How do you grip a surface that is oily in some places and charged in others? The site on Imm1, an immunity protein from Stenotrophomonas, is built largely from strands that carry tryptophan, methionine and other hydrophobic side chains alongside acidic, basic and polar ones. Beside them runs a loop rich in glycine and carboxylates. A binder gains by burying nonpolar surface, but it pays for every polar group that it takes from water and leaves without a partner.

The target sequence: MELDVNGQRVAATTPAQVGEALARANTLPAFELWATAPTGATLCMLRNGAHAWLMYIPVEGDAGVRSCGDATRIGSADYVLGNGQVDTYPLSWCVAVEQCLSAVSAFLHSGGDRPESIVWLAS

The starting design, a helical minibinder of 69 residues: MKSPRELFREFMELVAAAGDDVEAIDEIARAYSERLAELGRQGSLEAPEMRLRADRYGENQIAERRARQ

Modelled complex:
Amino acid sequence: MELDVNGQRVAATTPAQVGEALARANTLPAFELWATAPTGATLCMLRNGAHAWLMYIPVEGDAGVRSCGDATRIGSADYVLGNGQVDTYPLSWCVAVEQCLSAVSAFLHSGGDRPESIVWLAS
Amino acid sequence: MKSPRELFREFMELVAAAGDDVEAIDEIARAYSERLAELGRQGSLEAPEMRLRADRYGENQIAERRARQ
């Protein structure tokens, strides 16, 4: 398992290392997180404050799927990427930060399975 | 006009064709990142998502080749 937070590789080989890495990331008010399984499956989490969303790619080159929270929400939130770039994404994609972090943990512990706690929609 | 997914697929093909030429890959990555950014500014909801993926793919491809040098 490989884990990257704001462009910096972090240790994520053991359950303890995963827990420590996610706790450290959660101290950041905004972050871009990428987790990669040995199979090539990839999970991305973007967070800015109370706003977060996830993208799951089952294999390199796949179109992937993204999280859906409240589909009726209108508007957008800004996210600050690891390089400082600001991107904007729909509020309807947002999922609670703690739910996103739990999903990242589940992905890492399962070796790349798509987290079942998240509602996924095609991109 | 090409969709964001078509642009991402094209980008991956160009990276493969560039072989170990890291400078060429970096130039291609910047060009495709800007093309996707422009589509996002024009209102595509898919383009920002594809741009995030494309930028990450390019960074990984460059890092992989540098590790072999």

Every structure and binding effect described here is predicted by computation, and none is measured. Each mutant makes one substitution in the current lead, the best design so far, and is compared with it.

## Mutant 1: R53V

R53V, in the binder's third helix, is predicted to be beneficial. The arginine lies against the target's Met55 and Ile57 and hydrogen bonds to the backbone of its Asp62 and Ala63. Valine gives up those bonds but keeps the contacts with Met55 and Ile57. Elsewhere, binder Phe8 now meets target Gly61, and binder Glu49 meets target Trp93. A compact nonpolar side chain probably suits this hydrophobic spot better than a long, charged one. This mutant becomes the current lead.

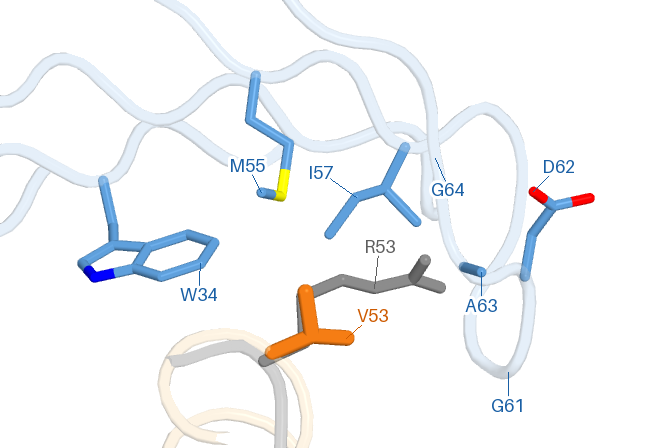
R53V with the old side chain in gray, the new one in orange and target residues in blue, including Met55, Ile57, Asp62 and Ala63. In every panel, a dashed line is a polar contact in that particular model; the text counts only contacts that most of the models share.

## Mutant 2: R5Q

In the first helix, R5Q is predicted to be neutral. Arginine donates a hydrogen bond to the backbone of Ser123, the last residue of the target chain, whereas glutamine only grazes that serine. The bond seems to be worth little, as is common where water can stand in. The current lead keeps Arg5.

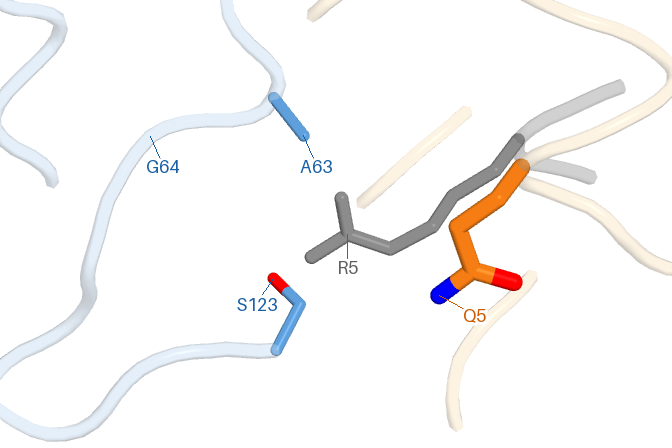
R5Q with target Ala63, Gly64 and Ser123.

## Mutant 3: R51P

With R51P, in the third helix, the modelled interaction gets weaker. The arginine's hydrogen bond to target Gln85 disappears, proline finds no lasting contact, and the binder sits differently on the target. Proline lacks the backbone NH that a helix relies on, so local distortion may add to the cost of losing the arginine.

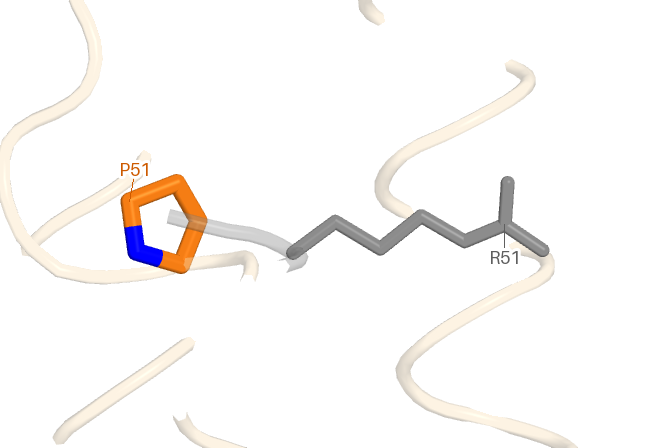
R51P, with the old binder laid onto the new pose and no target residue near enough to draw.

## Mutant 4: R51Q

R51Q puts glutamine at the same position and is predicted to be strongly deleterious. Glutamine is comfortable in helices and could in principle hydrogen bond to target Gln85, as arginine does. Yet the binder can no longer be placed reliably, so there are no new contacts to explain the loss.

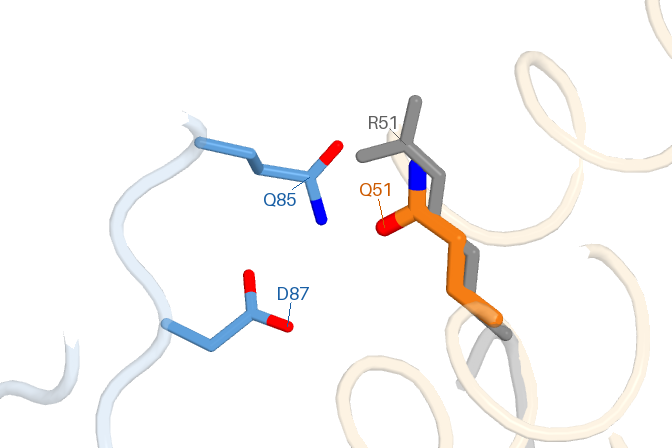
R51Q laid onto the earlier design's pose, beside target Gln85 and Asp87.

## Mutant 5: R56Q

Further along the third helix, R56Q makes the modelled interaction much weaker. Binder Arg56 forms a salt bridge with target Asp4 and rests against target Trp34. The mutant has no dependable binding geometry, but a shorter, uncharged side chain cannot make that salt bridge, which is a likely cause.

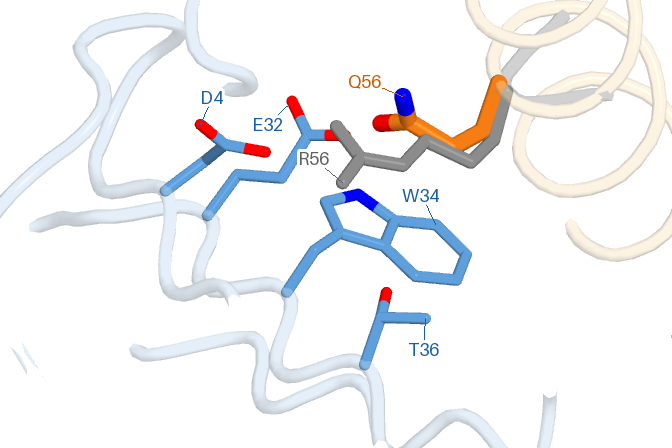
R56Q superimposed on the earlier design's pose, with target Asp4, Glu32, Trp34 and Thr36.

## Mutant 6: R51E

The charge reversal R51E is predicted to be highly deleterious. The arginine that bonds to target Gln85 is gone, and the binder's placement becomes uncertain. Repulsion from nearby target Asp87 could contribute, but it cannot explain why neutral glutamine also fares so badly. Loss of arginine's reach or positive charge would fit all three substitutions here.

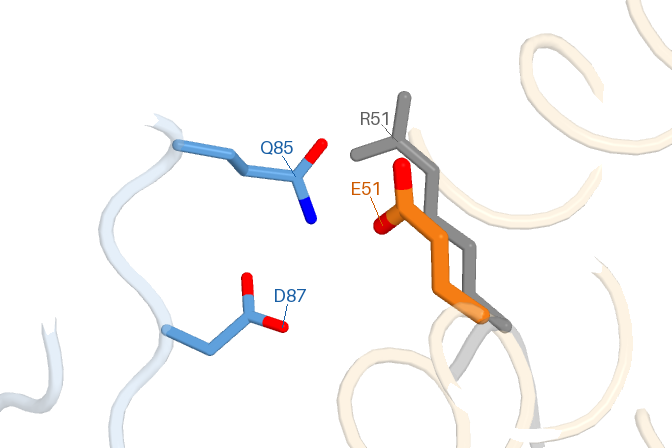
R51E laid onto the earlier design's pose, with target Gln85 and Asp87.

## Mutant 7: Y57I

Y57I, in the third helix, weakens the modelled interaction. The tyrosine ring lies against target Glu60, while isoleucine only brushes target Gly61. Binder Glu49 gains a salt bridge to target Arg66 and binder Glu46 reaches target Ser123, but binder Arg51 loses its bond to target Gln85. The shorter, branched side chain probably covers the loop less well than a flat ring.

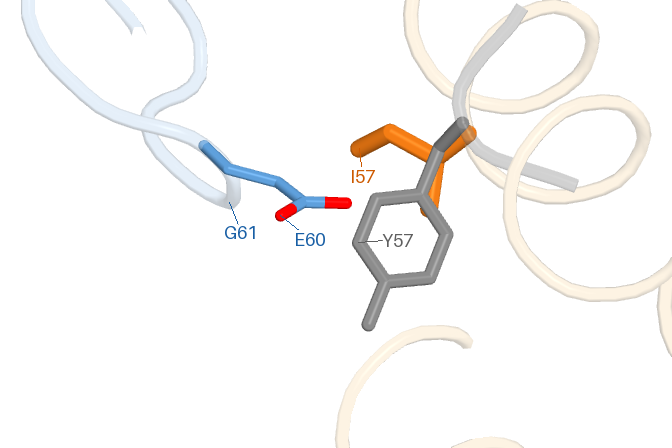
Y57I next to target Glu60 and Gly61.

## Mutant 8: E49M

E49M, also in the third helix, makes the modelled interaction much stronger. Glutamate hydrogen bonds to target Ser123, but it holds a charge close to the hydrophobic Met55 and Trp93. Methionine keeps both nonpolar contacts and extends to the target's Trp53, Gly64, Val65 and Arg66. Its neighbours settle in too: binder Met50 meets target Ala63, and binder Leu52 meets target Trp53 and Met55.

The likely explanation is that a flexible, nonpolar chain fills this pocket without the cost of stripping water from a carboxylate. The gain comes even though binder Arg5 and Arg51 lose their hydrogen bonds to the target, so neither bond appears essential. The current lead now carries R53V and E49M.

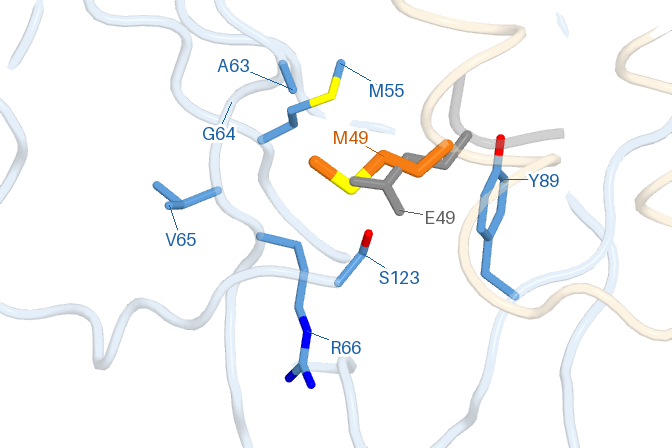
E49M among target residues including Met55, Gly64, Val65, Arg66 and Ser123.

## Mutant 9: P48R

Near the start of the third helix, P48R is predicted to be deleterious. Proline sits against target Tyr89 and hydrogen bonds to it through the binder backbone. Arginine keeps both interactions and adds a bond to the backbone of target Thr88, while binder Leu45 and Leu52 gain contacts. However, binder Met49 loses touch with target Trp53, Gly64 and Val65, which may outweigh those additions.

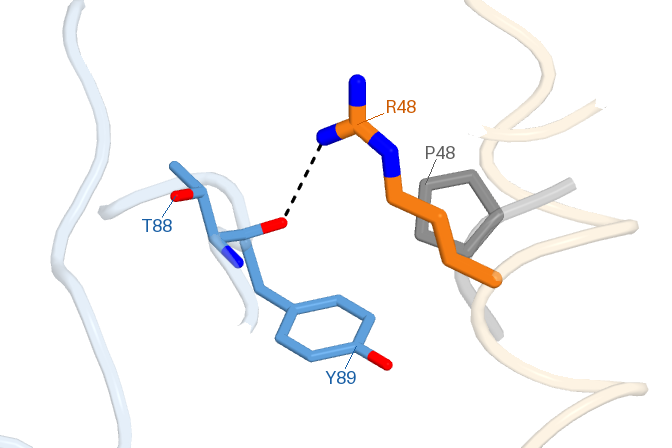
P48R beside target Thr88 and Tyr89.

## Mutant 10: R56Y

With R56Y, the modelled interaction gets far weaker. Tyrosine still leans on target Trp34 and still reaches target Asp4, but a neutral hydrogen bond replaces the salt bridge. Since the partners are unchanged, the result suggests that the positive charge itself matters.

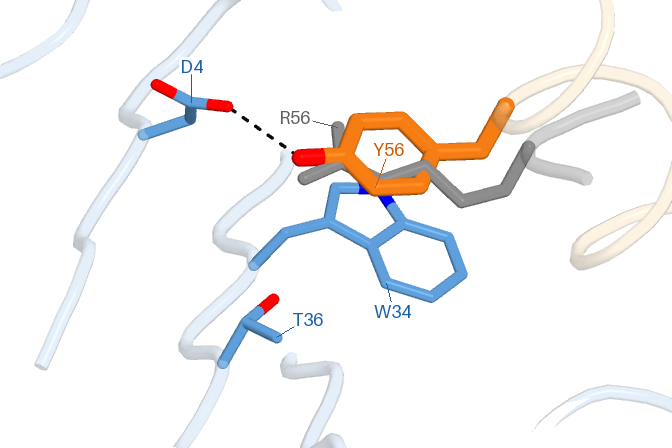
R56Y with target Asp4, Trp34 and Thr36.

## Mutant 11: Y57K

Y57K is predicted to be strongly deleterious. Lysine might seem a natural partner for target Glu60, where the tyrosine rests, but no trustworthy arrangement of the complex emerges. Taken with the isoleucine result, this hints that the ring's broad surface is what suits the position.

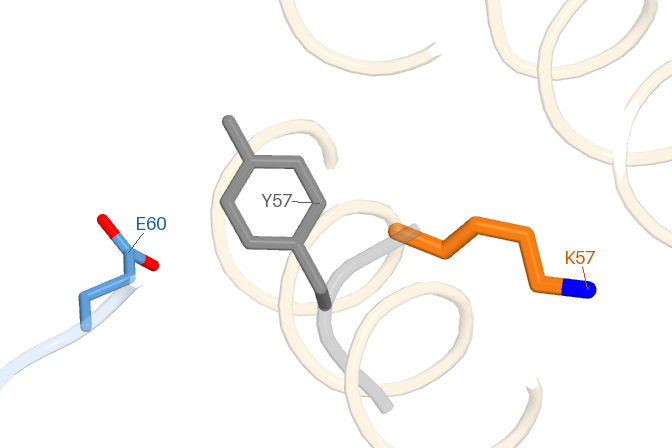
Y57K superimposed on the earlier design's pose, with target Glu60.

## Mutant 12: R56M

R56M leaves the modelled interaction much weaker. Methionine preserves the contact with target Trp34 but offers nothing to target Asp4, and a new salt bridge between binder Arg51 and target Asp87 does not compensate. Glutamine, tyrosine and methionine differ widely in shape, so their shared lack of charge is the simplest explanation.

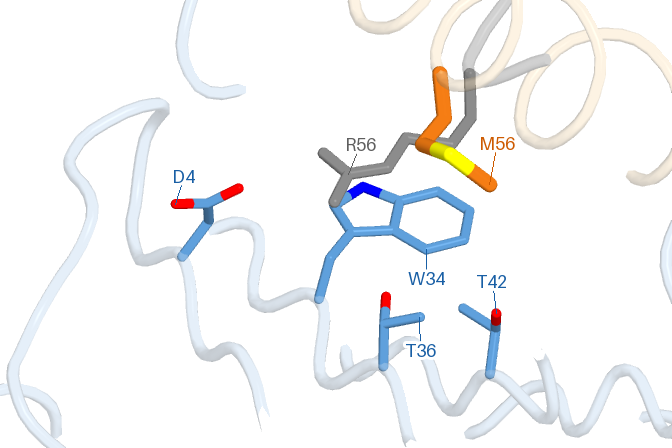
R56M with target Asp4, Trp34, Thr36 and Thr42.

## Mutant 13: N60E

Later in the third helix, N60E is predicted to be highly deleterious. The binder's asparagine makes only glancing contact with the target's Glu60, and the new glutamate has no consistent partner. Further away, binder Pro48 loses its backbone bond to target Tyr89, and binder Met49 loses target Trp53 and Gly64. A negative charge facing the acidic loop may push the helix out of position.

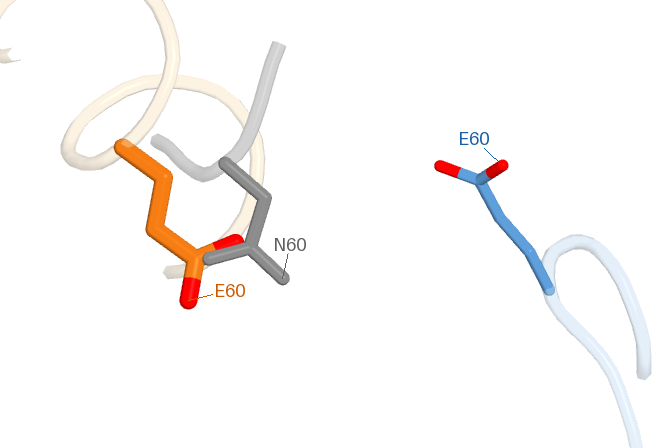
The binder's N60E substitution with the target's Glu60.

## Mutant 14: M49L

M49L exchanges one hydrophobic side chain for another, and the modelled interaction gets much weaker. Leucine retains the target's Trp53, Met55, Arg66 and Trp93 and touches Ser123, but it misses Gly64 and Val65. Shape appears to count here: methionine's longer, unbranched chain can probably slip into space that forked leucine cannot reach.

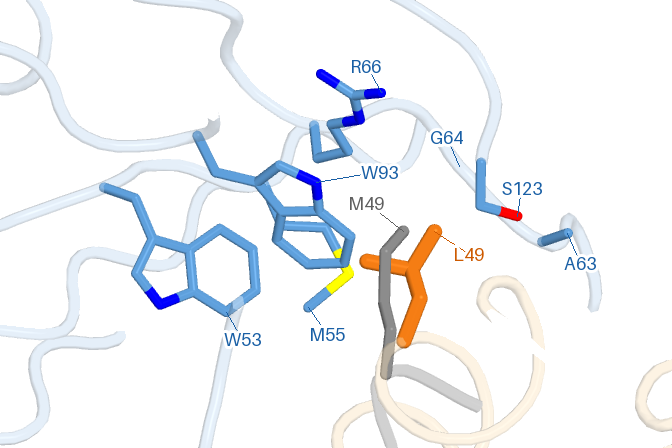
M49L among target residues including Trp53, Met55, Gly64, Arg66 and Trp93.

## Mutant 15: M12R

M12R, in the first helix, is predicted to be beneficial. Methionine simply rests on target Gly61. Arginine keeps that contact and adds a hydrogen bond to the glycine's backbone, and binder Tyr57 now lies against Gly61 as well. Glycine leaves its backbone accessible, and the flanking Glu60 and Asp62 plausibly welcome a positive charge. M12R joins R53V and E49M in the current lead.

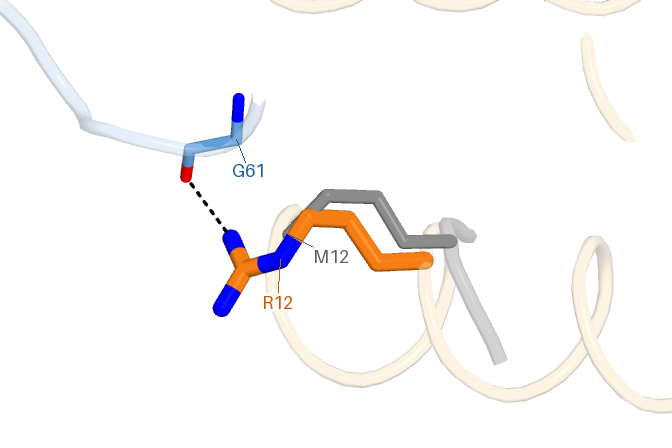
M12R beside target Gly61.

## Mutant 16: P48L

With P48L, the modelled interaction gets weaker. Leucine still touches target Tyr89, but the backbone hydrogen bond is lost. Binder Arg12 also lets go of target Gly61, and binder Met49 of target Trp53. New contacts from binder Leu45 and a salt bridge from binder Arg5 to target Asp62 do not make up the difference. Both replacements for Pro48 disturb Met49, suggesting that the rigid proline helps seat this end of the helix.

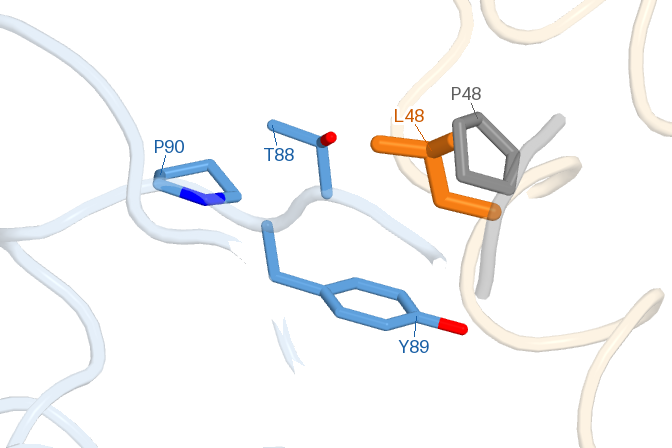
P48L with target Thr88, Tyr89 and Pro90.

## What the predictions favor

The best design of the series is mutant 15, which carries M12R, E49M and R53V. Its complex is modelled with confidence, and its predicted interaction is much stronger than that of the starting design.

Its sequence: MKSPRELFREFRELVAAAGDDVEAIDEIARAYSERLAELGRQGSLEAPMMRLVADRYGENQIAERRARQ

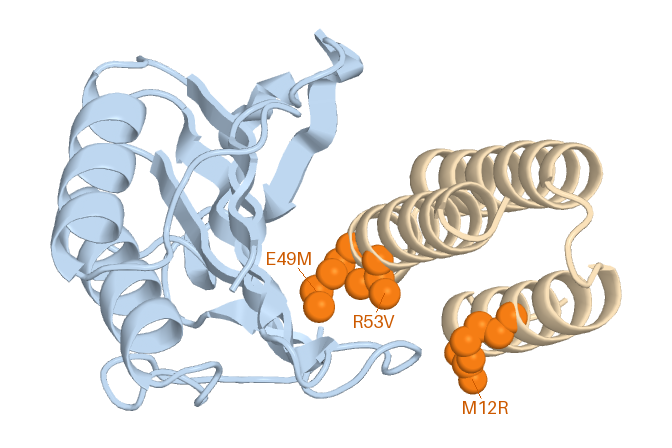
The whole final complex, with the target in pale blue, the binder in pale orange and the side chains that differ from the start as orange spheres.

The predictions favor a nonpolar centre, supplied by the binder's third helix and gathered around target Met55. Position 49 does best with methionine, which reaches target Trp53, Trp93, Gly64 and Val65, while both glutamate and leucine fall far short. At position 53, valine suits target Met55 and Ile57 better than arginine. Binder Leu52 covers target Trp34, Trp53 and Met55, though no mutant tests it.

Around that centre, the predictions favor arginine at position 56 to pair with target Asp4, and proline at position 48 against target Tyr89. The target's acidic loop is best met by tyrosine at position 57 and by arginine at position 12, which bonds to the backbone of Gly61. Binder Arg51 is worth keeping, since every replacement tried does worse, although it has no steady contact in the final complex to explain why. Position 5 tolerates glutamine.

The changes to avoid are a carboxylate in the hydrophobic pocket or facing the acidic loop, an uncharged residue opposite target Asp4, and substitutions that add contacts at the rim while loosening the fit of binder Met49.